Mutations in an antibody Fv against a Paenibacillus transglycosylase SLT domain-containing protein

Target, a transglycosylase SLT domain-containing protein from Paenibacillus: MLGKLKSPGDAGAYTNYYKTTKAAKANPKNYAVASAAIASALKNSGKPAEWQKPLEELVARESSYNPNAKNPKSSASGLFQFLDGTRANYGGRKVDWNDPYQQAVNGIQYVVDRYGDPYKALKFWDKNKWY

Starting Fv, numbered sequentially along each chain: VH: QVQLQQPGTELVNPGASLKMSCKTSGYKFGAYRIHWVKQTPGQGLEWIGAIDVFTGYTSYSQKFKGKATLTTDTSSSTAYMQLSSLTSEDSAVYYCARHGESSFGYWGQGTSVTVSS VL: QIVLTQSPSSLAVSVGEKVTLSCKSSQSLSERDPRRNLLAWYQQKSGRSPKLLLHWGSTRASGVPDRFTGSGSGTDFTLTISSVKAEDLAVYYCQQTLQLPFTFGGGTKLEIK

Computed backbone of the complex, before any changes:
Amino acid sequence: MLGKLKSPGDAGAYTNYYKTTKAAKANPKNYAVASAAIASALKNSGKPAEWQKPLEELVARESSYNPNAKNPKSSASGLFQFLDGTRANYGGRKVDWNDPYQQAVNGIQYVVDRYGDPYKALKFWDKNKWY
Amino acid sequence: QVQLQQPGTELVNPGASLKMSCKTSGYKFGAYRIHWVKQTPGQGLEWIGAIDVFTGYTSYSQKFKGKATLTTDTSSSTAYMQLSSLTSEDSAVYYCARHGESSFGYWGQGTSVTVSS
Amino acid sequence: QIVLTQSPSSLAVSVGEKVTLSCKSSQSLSERDPRRNLLAWYQQKSGRSPKLLLHWGSTRASGVPDRFTGSGSGTDFTLTISSVKAEDLAVYYCQQTLQLPFTFGGGTKLEIK
Repeated sequence: MLGKLKSPGDAGAYTNYYKTTKAAKANPKNYAVASAAIASALKNSGKPAEWQKPLEELVARESSYNPNAKNPKSSASGLFQFLDGTRANYGGRKVDWNDPYQQAVNGIQYVVDRYGDPYKALKFWDKNKWY
Repeated sequence: QVQLQQPGTELVNPGASLKMSCKTSGYKFGAYRIHWVKQTPGQGLEWIGAIDVFTGYTSYSQKFKGKATLTTDTSSSTAYMQLSSLTSEDSAVYYCARHGESSFGYWGQGTSVTVSS
Repeated sequence: QIVLTQSPSSLAVSVGEKVTLSCKSSQSLSERDPRRNLLAWYQQKSGRSPKLLLHWGSTRASGVPDRFTGSGSGTDFTLTISSVKAEDLAVYYCQQTLQLPFTFGGGTKLEIK
């Protein structure tokens, strides 16, 4: 008794993962922290667990898993490289923006609000080199 | 298939409170924020507020602070809006909607509220 | 708050005609890049809830016919229906989702002659 199977070449199947392995090897302690923060945020928000992989890739591209990452030419900071305006819209001063878990909770919600899911965020990033 | 289910009609007395439901199905309730919108012939579509079902954080339009209260029940995948101290100006259709992809892709059918004296 | 102004307020056209609906914003709706505009378009038929047509100014939602196209950037946006069908009788709303409070335009009522 077979359930429905996805067709080969399904347009929703994202495969362009290239940064996670490199960034994790370069910064294994940062990867462990970021990976755990993403996993906890997905679980505690009731979001699909399978979003772990595309979210890890997005964070690898944005910050190389450094929760203290700061862009020297803008206000972008943290795992998801939020600008000041984005932080203000996602809890502002009520959020501890030094905490990797709180960064992940709000970063994932931003991804959902803007793109619907992290696969679509990666597709946007592939074209535009930002998200 | 994603659905947001609302009661169709509510007739209420002035001064009362009304709590209306938005029961969701077909997706993981925690994945998306729920927004509420008021529609009247004279003022069109007005955003009331939103709730993050994960954190419980709410945002309200200034006009609706003190009028509307947003809550959720995760065990039943249901969002609620309570309207307090009802007047005839609260007579309207009220929608819930799911936020994603920078838009409201899914809407409830609307609850038509009539406040009568 | 961001004010959206739609024009015309109403119009009547024959089946098969091309229509162009305007939405103008009091502030730029571009976020980080002029190619990402946080503007959505909705169709609302009498007695029904709004239905999403477009997001990001020009991206069609699933199942929306290709006769509906969006264009514009920043503050000036256009919804075009290339060949109107009788079923397109509705009110059309634009919405910004750049910042809270989210706001809607006043709507354009499309009638079929």

All structures and outcomes here are computed predictions, and none has been tested in the laboratory.

1. What does VH Y32F/R33S, in CDR-H1, do to the starting design, the first reference? Prediction: a large loss. VH F32 still rests against target V112 but lacks the hydroxyl that hydrogen-bonded to the target G116 backbone. VH S33 gives up arginine's salt bridge to target D113 and its packing against Y90 and Q109. Serine is probably too short to stand in, though the two mutations are not tested separately.

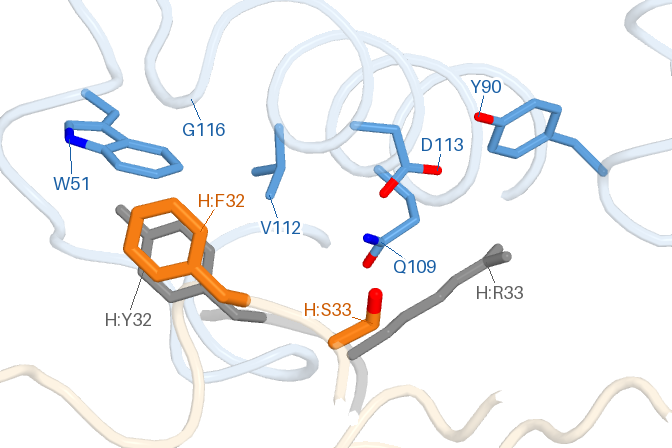
VH Y32F/R33S near target Y90, V112 and D113, with old side chains gray, new ones orange and target residues blue. Throughout, dashed lines are the polar contacts of just the one model drawn; the text goes by what most predictions agree on, which may be fewer bonds.

2. How does VL D33L/L38F, in CDR-L1, compare with the reference? Prediction: neutral, so the reference stays. VL position 33 moves its contact from target W130 to N128, while VL F38 lies against target R114 as leucine did. New VL hydrogen bonds to target R114 may offset the VH bonds lost at target K47 and G116.

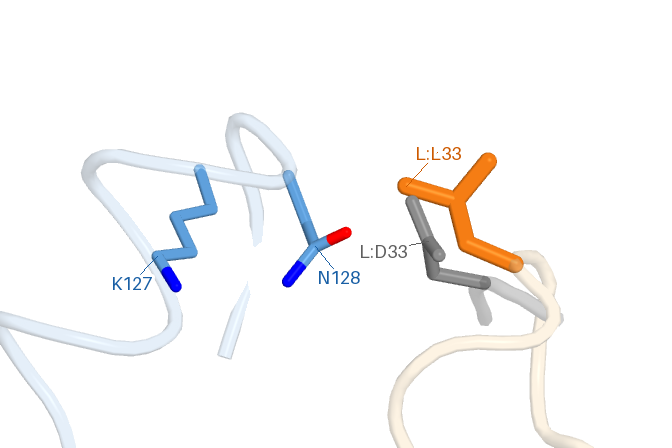
VL D33L near target K127 and N128, with the old binder overlaid on the new pose.

3. What follows from VH Y32E in CDR-H1 with VL R35P in CDR-L1? Prediction: the pair is strongly deleterious. The Fv adopts a different pose, in which neither new residue keeps a stable contact. VH Y32's contacts with target V112 and G116 disappear, as does VL R35's hydrogen bond to target N128. A charged glutamate is plausibly a poor partner for valine.

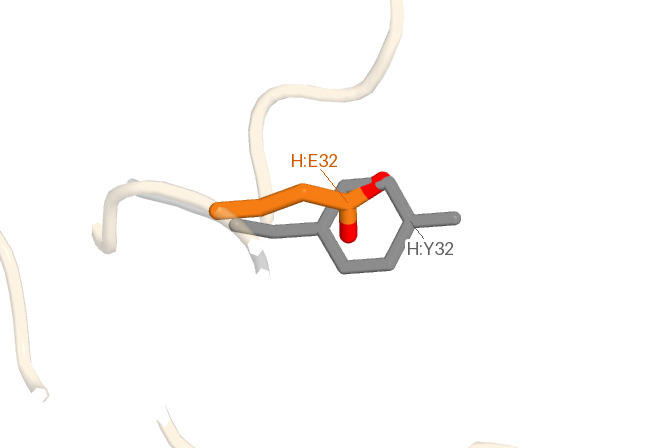
VH Y32E, with the old binder overlaid on the new pose and no target residue near enough to draw.

4. How does the design respond to VH F54P in CDR-H2 with VL L98Y in CDR-L3? Prediction: modelled affinity decreases. VH F54 covers target N44, S45 and V105, whereas proline reaches only S45. VL position 98 merely grazes target N89 and R114 before and after, so the missing aromatic ring is the likelier cause.

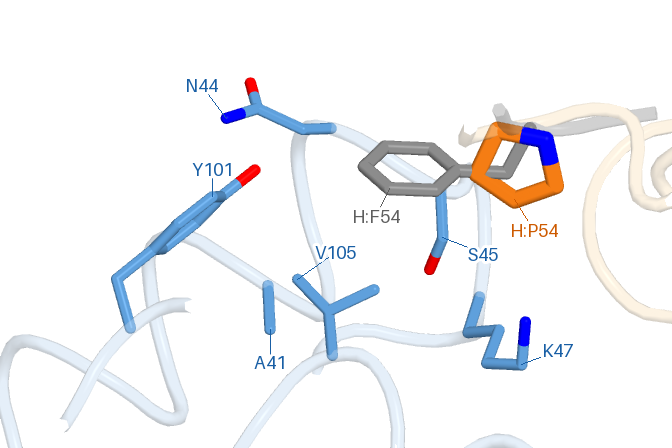
VH F54P beside target N44, S45 and V105.

5. What is the effect of VH Y32N/R33F in CDR-H1? Prediction: a large loss. The variant cannot be placed reliably on the target, so its contacts are unknown. It lacks both the ring that lay on target V112 and the positive charge that paired with target D113, and either absence could matter.

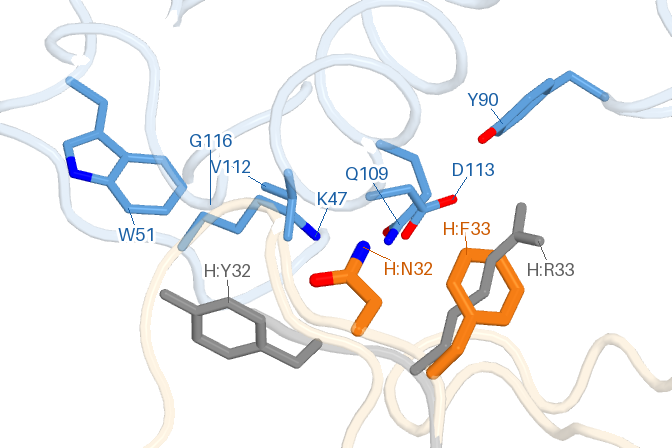
VH Y32N/R33F overlaid on the reference pose, near target Y90, V112 and D113.

6. What happens with VH Y32D/F54H, in CDR-H1 and CDR-H2, plus VL R35Q in CDR-L1? Prediction: computed affinity decreases sharply. No dependable pose emerges. In the reference, these positions meet target V112, the N44, S45 and V105 patch, and N128, respectively. More polar side chains may suit the two valines poorly.

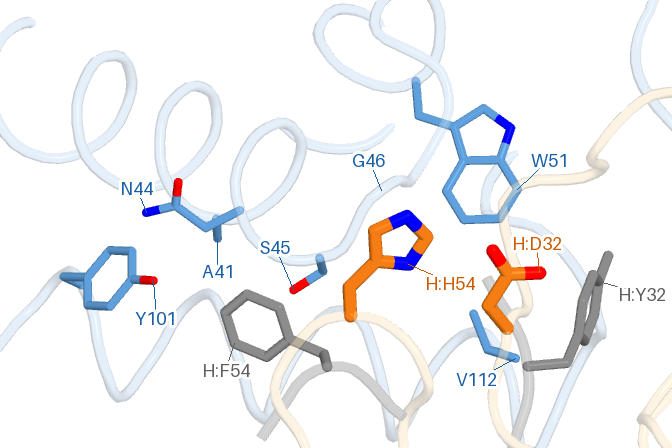
VH Y32D/F54H with target N44, S45 and V112.

7. How does VH K28S in CDR-H1 fare alongside VL P34F/R35K in CDR-L1? Prediction: a gain, and this variant becomes the reference. VH K28 lay against target G46 and K47, bonding to the K47 backbone; serine bonds to the G46 backbone instead and removes a positive charge near that lysine. VL K35 keeps the hydrogen bond to target N128 and adds packing there, while VL position 34 has no lasting contact in either form. Other contacts rearrange too, so no single mutation can be credited.

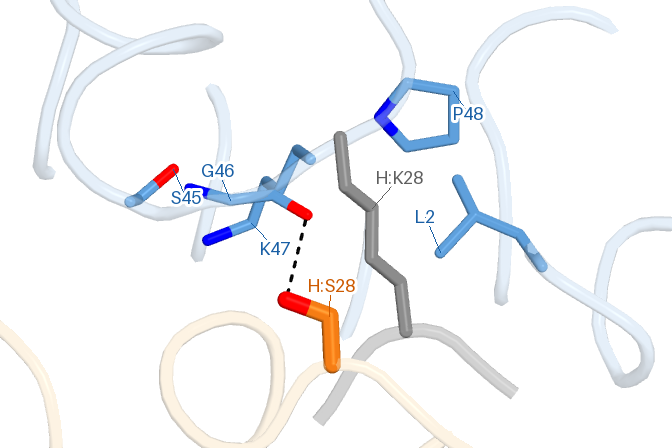
VH K28S beside target G46 and K47.

8. What comes of VH H99F in CDR-H3 with VL R36L in CDR-L1? Prediction: the pair is beneficial and is carried into the reference. VH F99 sits against target D113 as histidine did. VL R36 hydrogen-bonded to target Y115 but held its charge close to target R114; leucine loses that bond and nestles against R114, Y115 and F124. Relief of repulsion is a plausible reason, although the VH mutation may contribute.

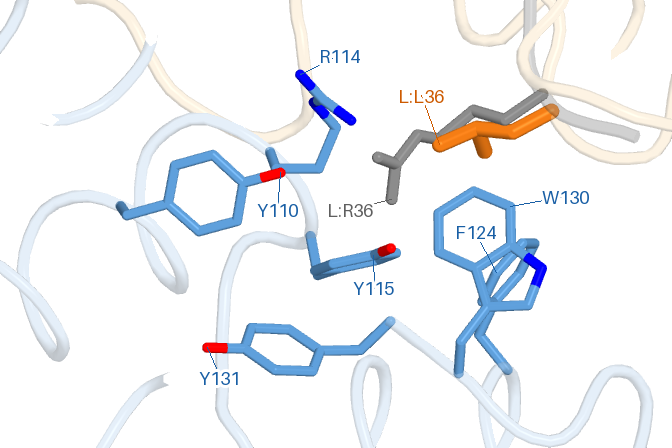
VL R36L among target R114, Y115 and F124.

9. What does VH R33Y in CDR-H1 do when paired with VL K35E in CDR-L1? Prediction: a large loss. The pose shifts, and VH Y33 retains target Q109 but loses arginine's packing on Y90 and its bond to the N89 backbone. VL E35 only brushes the target, where lysine lay against target F124 and N128. Both mutations remove a long, positive side chain, and this round cannot separate their costs.

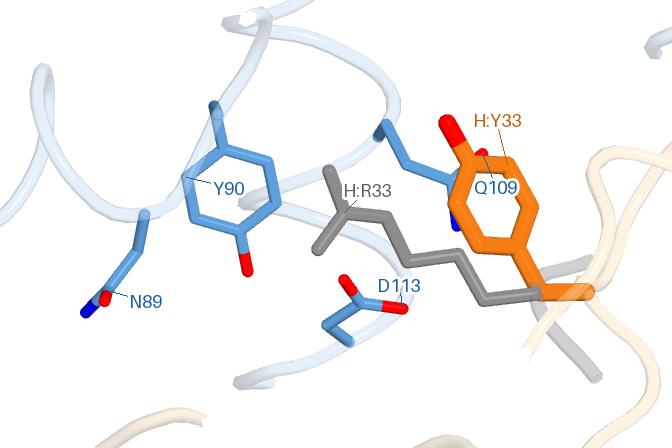
VH R33Y near target N89, Y90, Q109 and D113.

10. How do VH S28Q/D52T, in CDR-H1 and CDR-H2, and VL L36W in CDR-L1 perform together? Prediction: they are strongly deleterious. VH Q28 touches target G46 without serine's hydrogen bond, and VH position 52 stays at the fringe of target Q109. VL W36 keeps target F124 but loses R114 and Y115, suggesting that tryptophan is too bulky to settle where leucine fits.

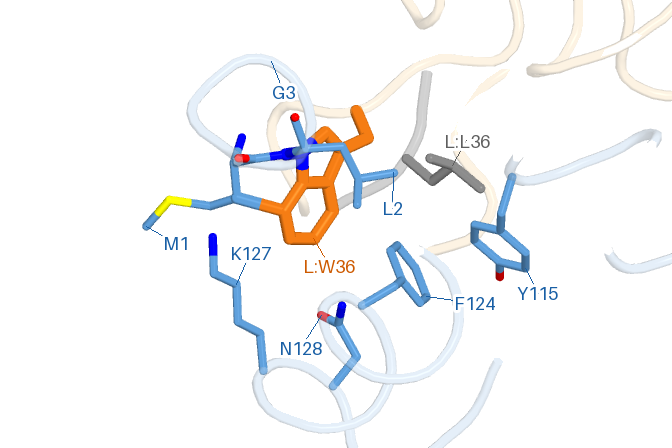
VL L36W near target Y115 and F124.

11. What is the outcome of VH Y32N/T55N, in CDR-H1 and CDR-H2? Prediction: expected affinity decreases steeply. VH N32 hardly reaches target V112, against which tyrosine was seated. VH position 55 makes only glancing contact with target V105 and N106 either way. The missing ring is the more likely cause, in line with the earlier rounds that put small polar residues here.

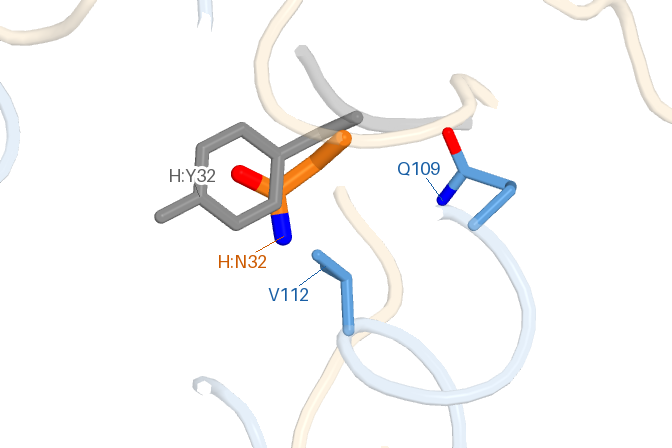
VH Y32N beside target Q109 and V112.

12. Where does VH G100K/E101K, in CDR-H3, leave the design? Prediction: with a large loss. VH K101 preserves the backbone hydrogen bonds to target V112 and D113 but loses the Y115 contact and the K120 salt bridge. Both lysines lean on target G116. The cost may come from two positive charges near target K120, or from bulk replacing glycine, and need not reflect the salt bridge itself.

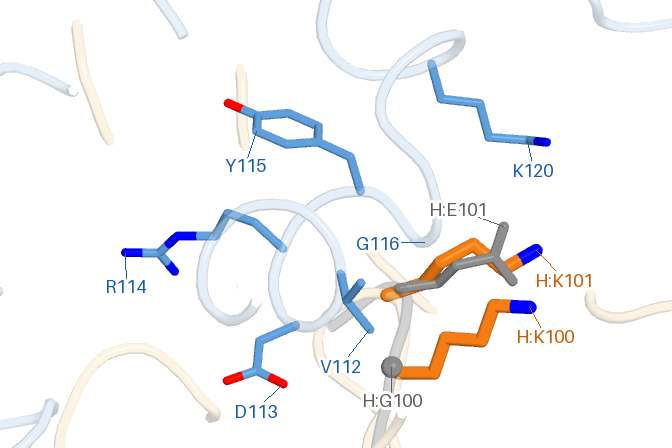
VH G100K/E101K near target D113, G116 and K120.

13. How does VH F54W/G100Y, in CDR-H2 and CDR-H3, measure against the reference? Prediction: a loss. VH W54 keeps phenylalanine's contacts, adds target A41 and bonds to the target N44 backbone. VH Y100 meets target G116, where glycine only skirted V112 and D113. These added contacts do not explain the result; hydrogen bonds lost elsewhere, from VH S28 to target G46 and VH Y57 to target A88, may signal a disturbed fit.

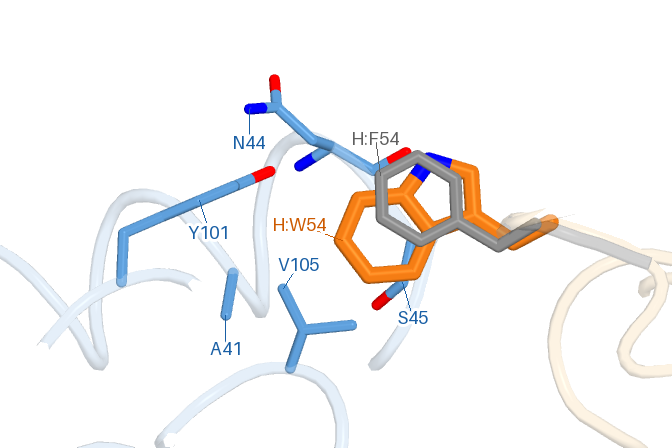
VH F54W against target A41, N44, S45 and V105.

14. What results from VH Y32V/F54T, in CDR-H1 and CDR-H2? Prediction: the combination is highly deleterious. VH V32 only skims target V112, and VH T54 holds target S45 while losing N44 and V105. Short, branched side chains apparently cannot span the distances that the two rings cover.

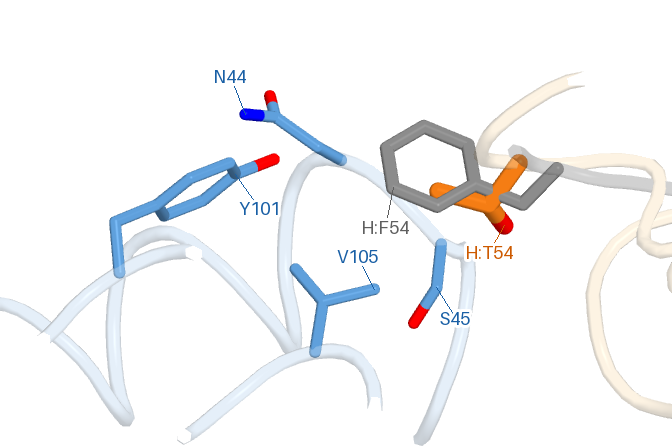
VH F54T near target N44, S45 and V105.

15. What happens when VH S102R in CDR-H3 joins VL R32V in CDR-L1? Prediction: modelled affinity decreases greatly. VH R102 keeps its backbone bond to target D113 but trades serine's bond to the R114 backbone for packing against that residue. VL V32 loses a faint contact with target W130, and VL L36 comes away from target R114 and Y115. A bulky positive side chain may crowd target R114.

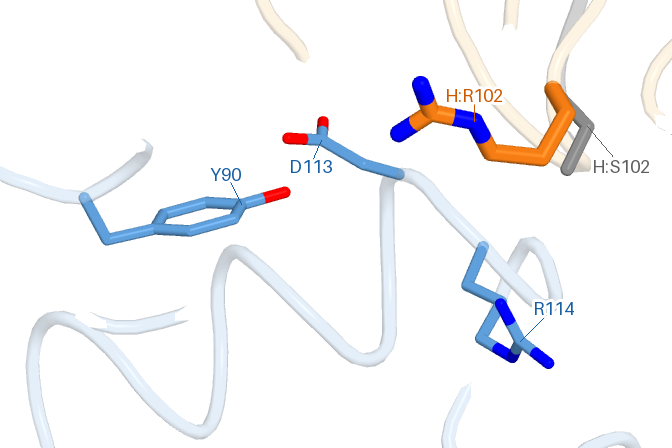
VH S102R beside target Y90, D113 and R114.

16. How does the Fv fare with VH S28D/G30D in CDR-H1 and VL E31T in CDR-L1? Prediction: a large loss. The pose is too uncertain to show new contacts. In the reference, VH S28 bonds to the target G46 backbone, VH G30 lies just off target S45, and VL E31 forms a salt bridge with target R114. Threonine cannot supply that charge, and aspartates may be unwelcome beside backbone carbonyls.

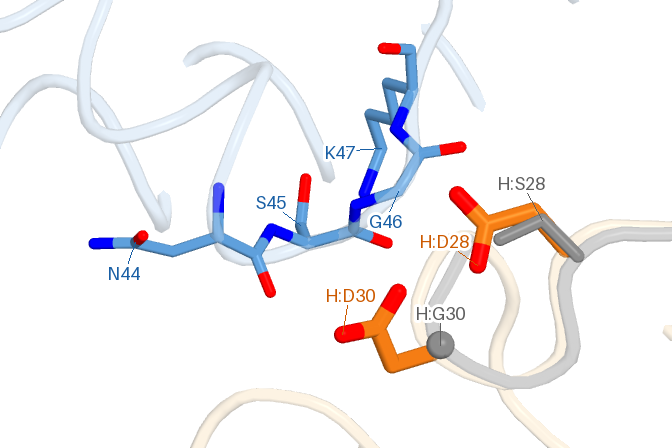
VH S28D/G30D overlaid on the reference pose, near target S45, G46 and K47.

17. What is the effect of VH G30T/E101A, in CDR-H1 and CDR-H3? Prediction: computed affinity increases, and the variant becomes the reference. VH T30 forms a hydrogen bond to the target S45 backbone that glycine lacked. VH A101 keeps its backbone bonds to target V112 and D113 while giving up the Y115 contact and the K120 salt bridge, and VL W56 now rests on target K120. The salt bridge appears dispensable in this combination, though neither mutation is isolated.

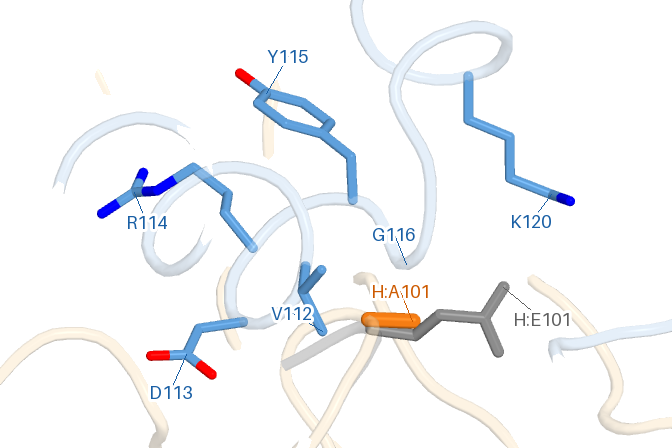
VH E101A near target V112, D113, Y115 and K120.

The best design comes from round 17 and carries VH K28S/G30T/H99F/E101A and VL P34F/R35K/R36L. It shows a large predicted gain over the start, and its interface is modelled with confidence.

Final sequence: VH: QVQLQQPGTELVNPGASLKMSCKTSGYSFTAYRIHWVKQTPGQGLEWIGAIDVFTGYTSYSQKFKGKATLTTDTSSSTAYMQLSSLTSEDSAVYYCARFGASSFGYWGQGTSVTVSS VL: QIVLTQSPSSLAVSVGEKVTLSCKSSQSLSERDFKLNLLAWYQQKSGRSPKLLLHWGSTRASGVPDRFTGSGSGTDFTLTISSVKAEDLAVYYCQQTLQLPFTFGGGTKLEIK

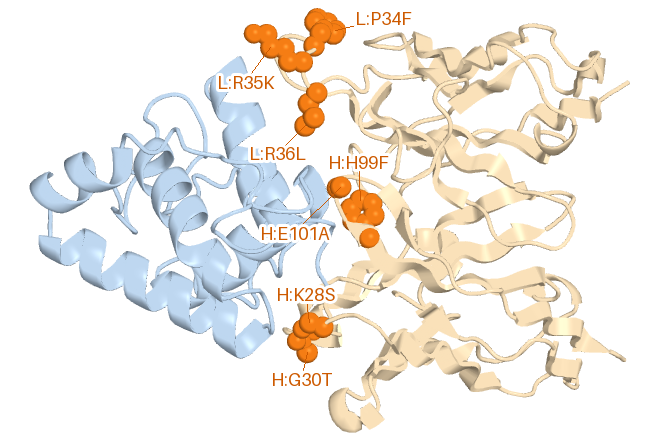
The final complex, with the target pale blue, the binder pale orange and side chains that differ from the start as orange spheres.

The predictions favor a binder centered on the target helix that carries V112, D113, R114 and Y115. VH positions 101 and 102 hold it through backbone hydrogen bonds, with small alanine and serine side chains in the best design. VH R33 supplies the opposite charge to target D113, and VL E31 does so for target R114. Nonpolar VL L36, L38 and W56 together cover target R114, Y115 and F124.

Aromatic side chains are favored at VH Y32, on target V112, and at VH F54, on target N44, S45 and V105. Small hydroxyl residues at VH positions 28 and 30 suit the target backbone at G46 and S45, and VL K35 reaches target N128. Every round changes several residues, so these individual preferences remain inferences.

The predictions disfavor replacing VH Y32, R33 or F54, adding positive charge near target R114 or K120, and introducing bulky residues at VH position 100 or tryptophan at VL position 36.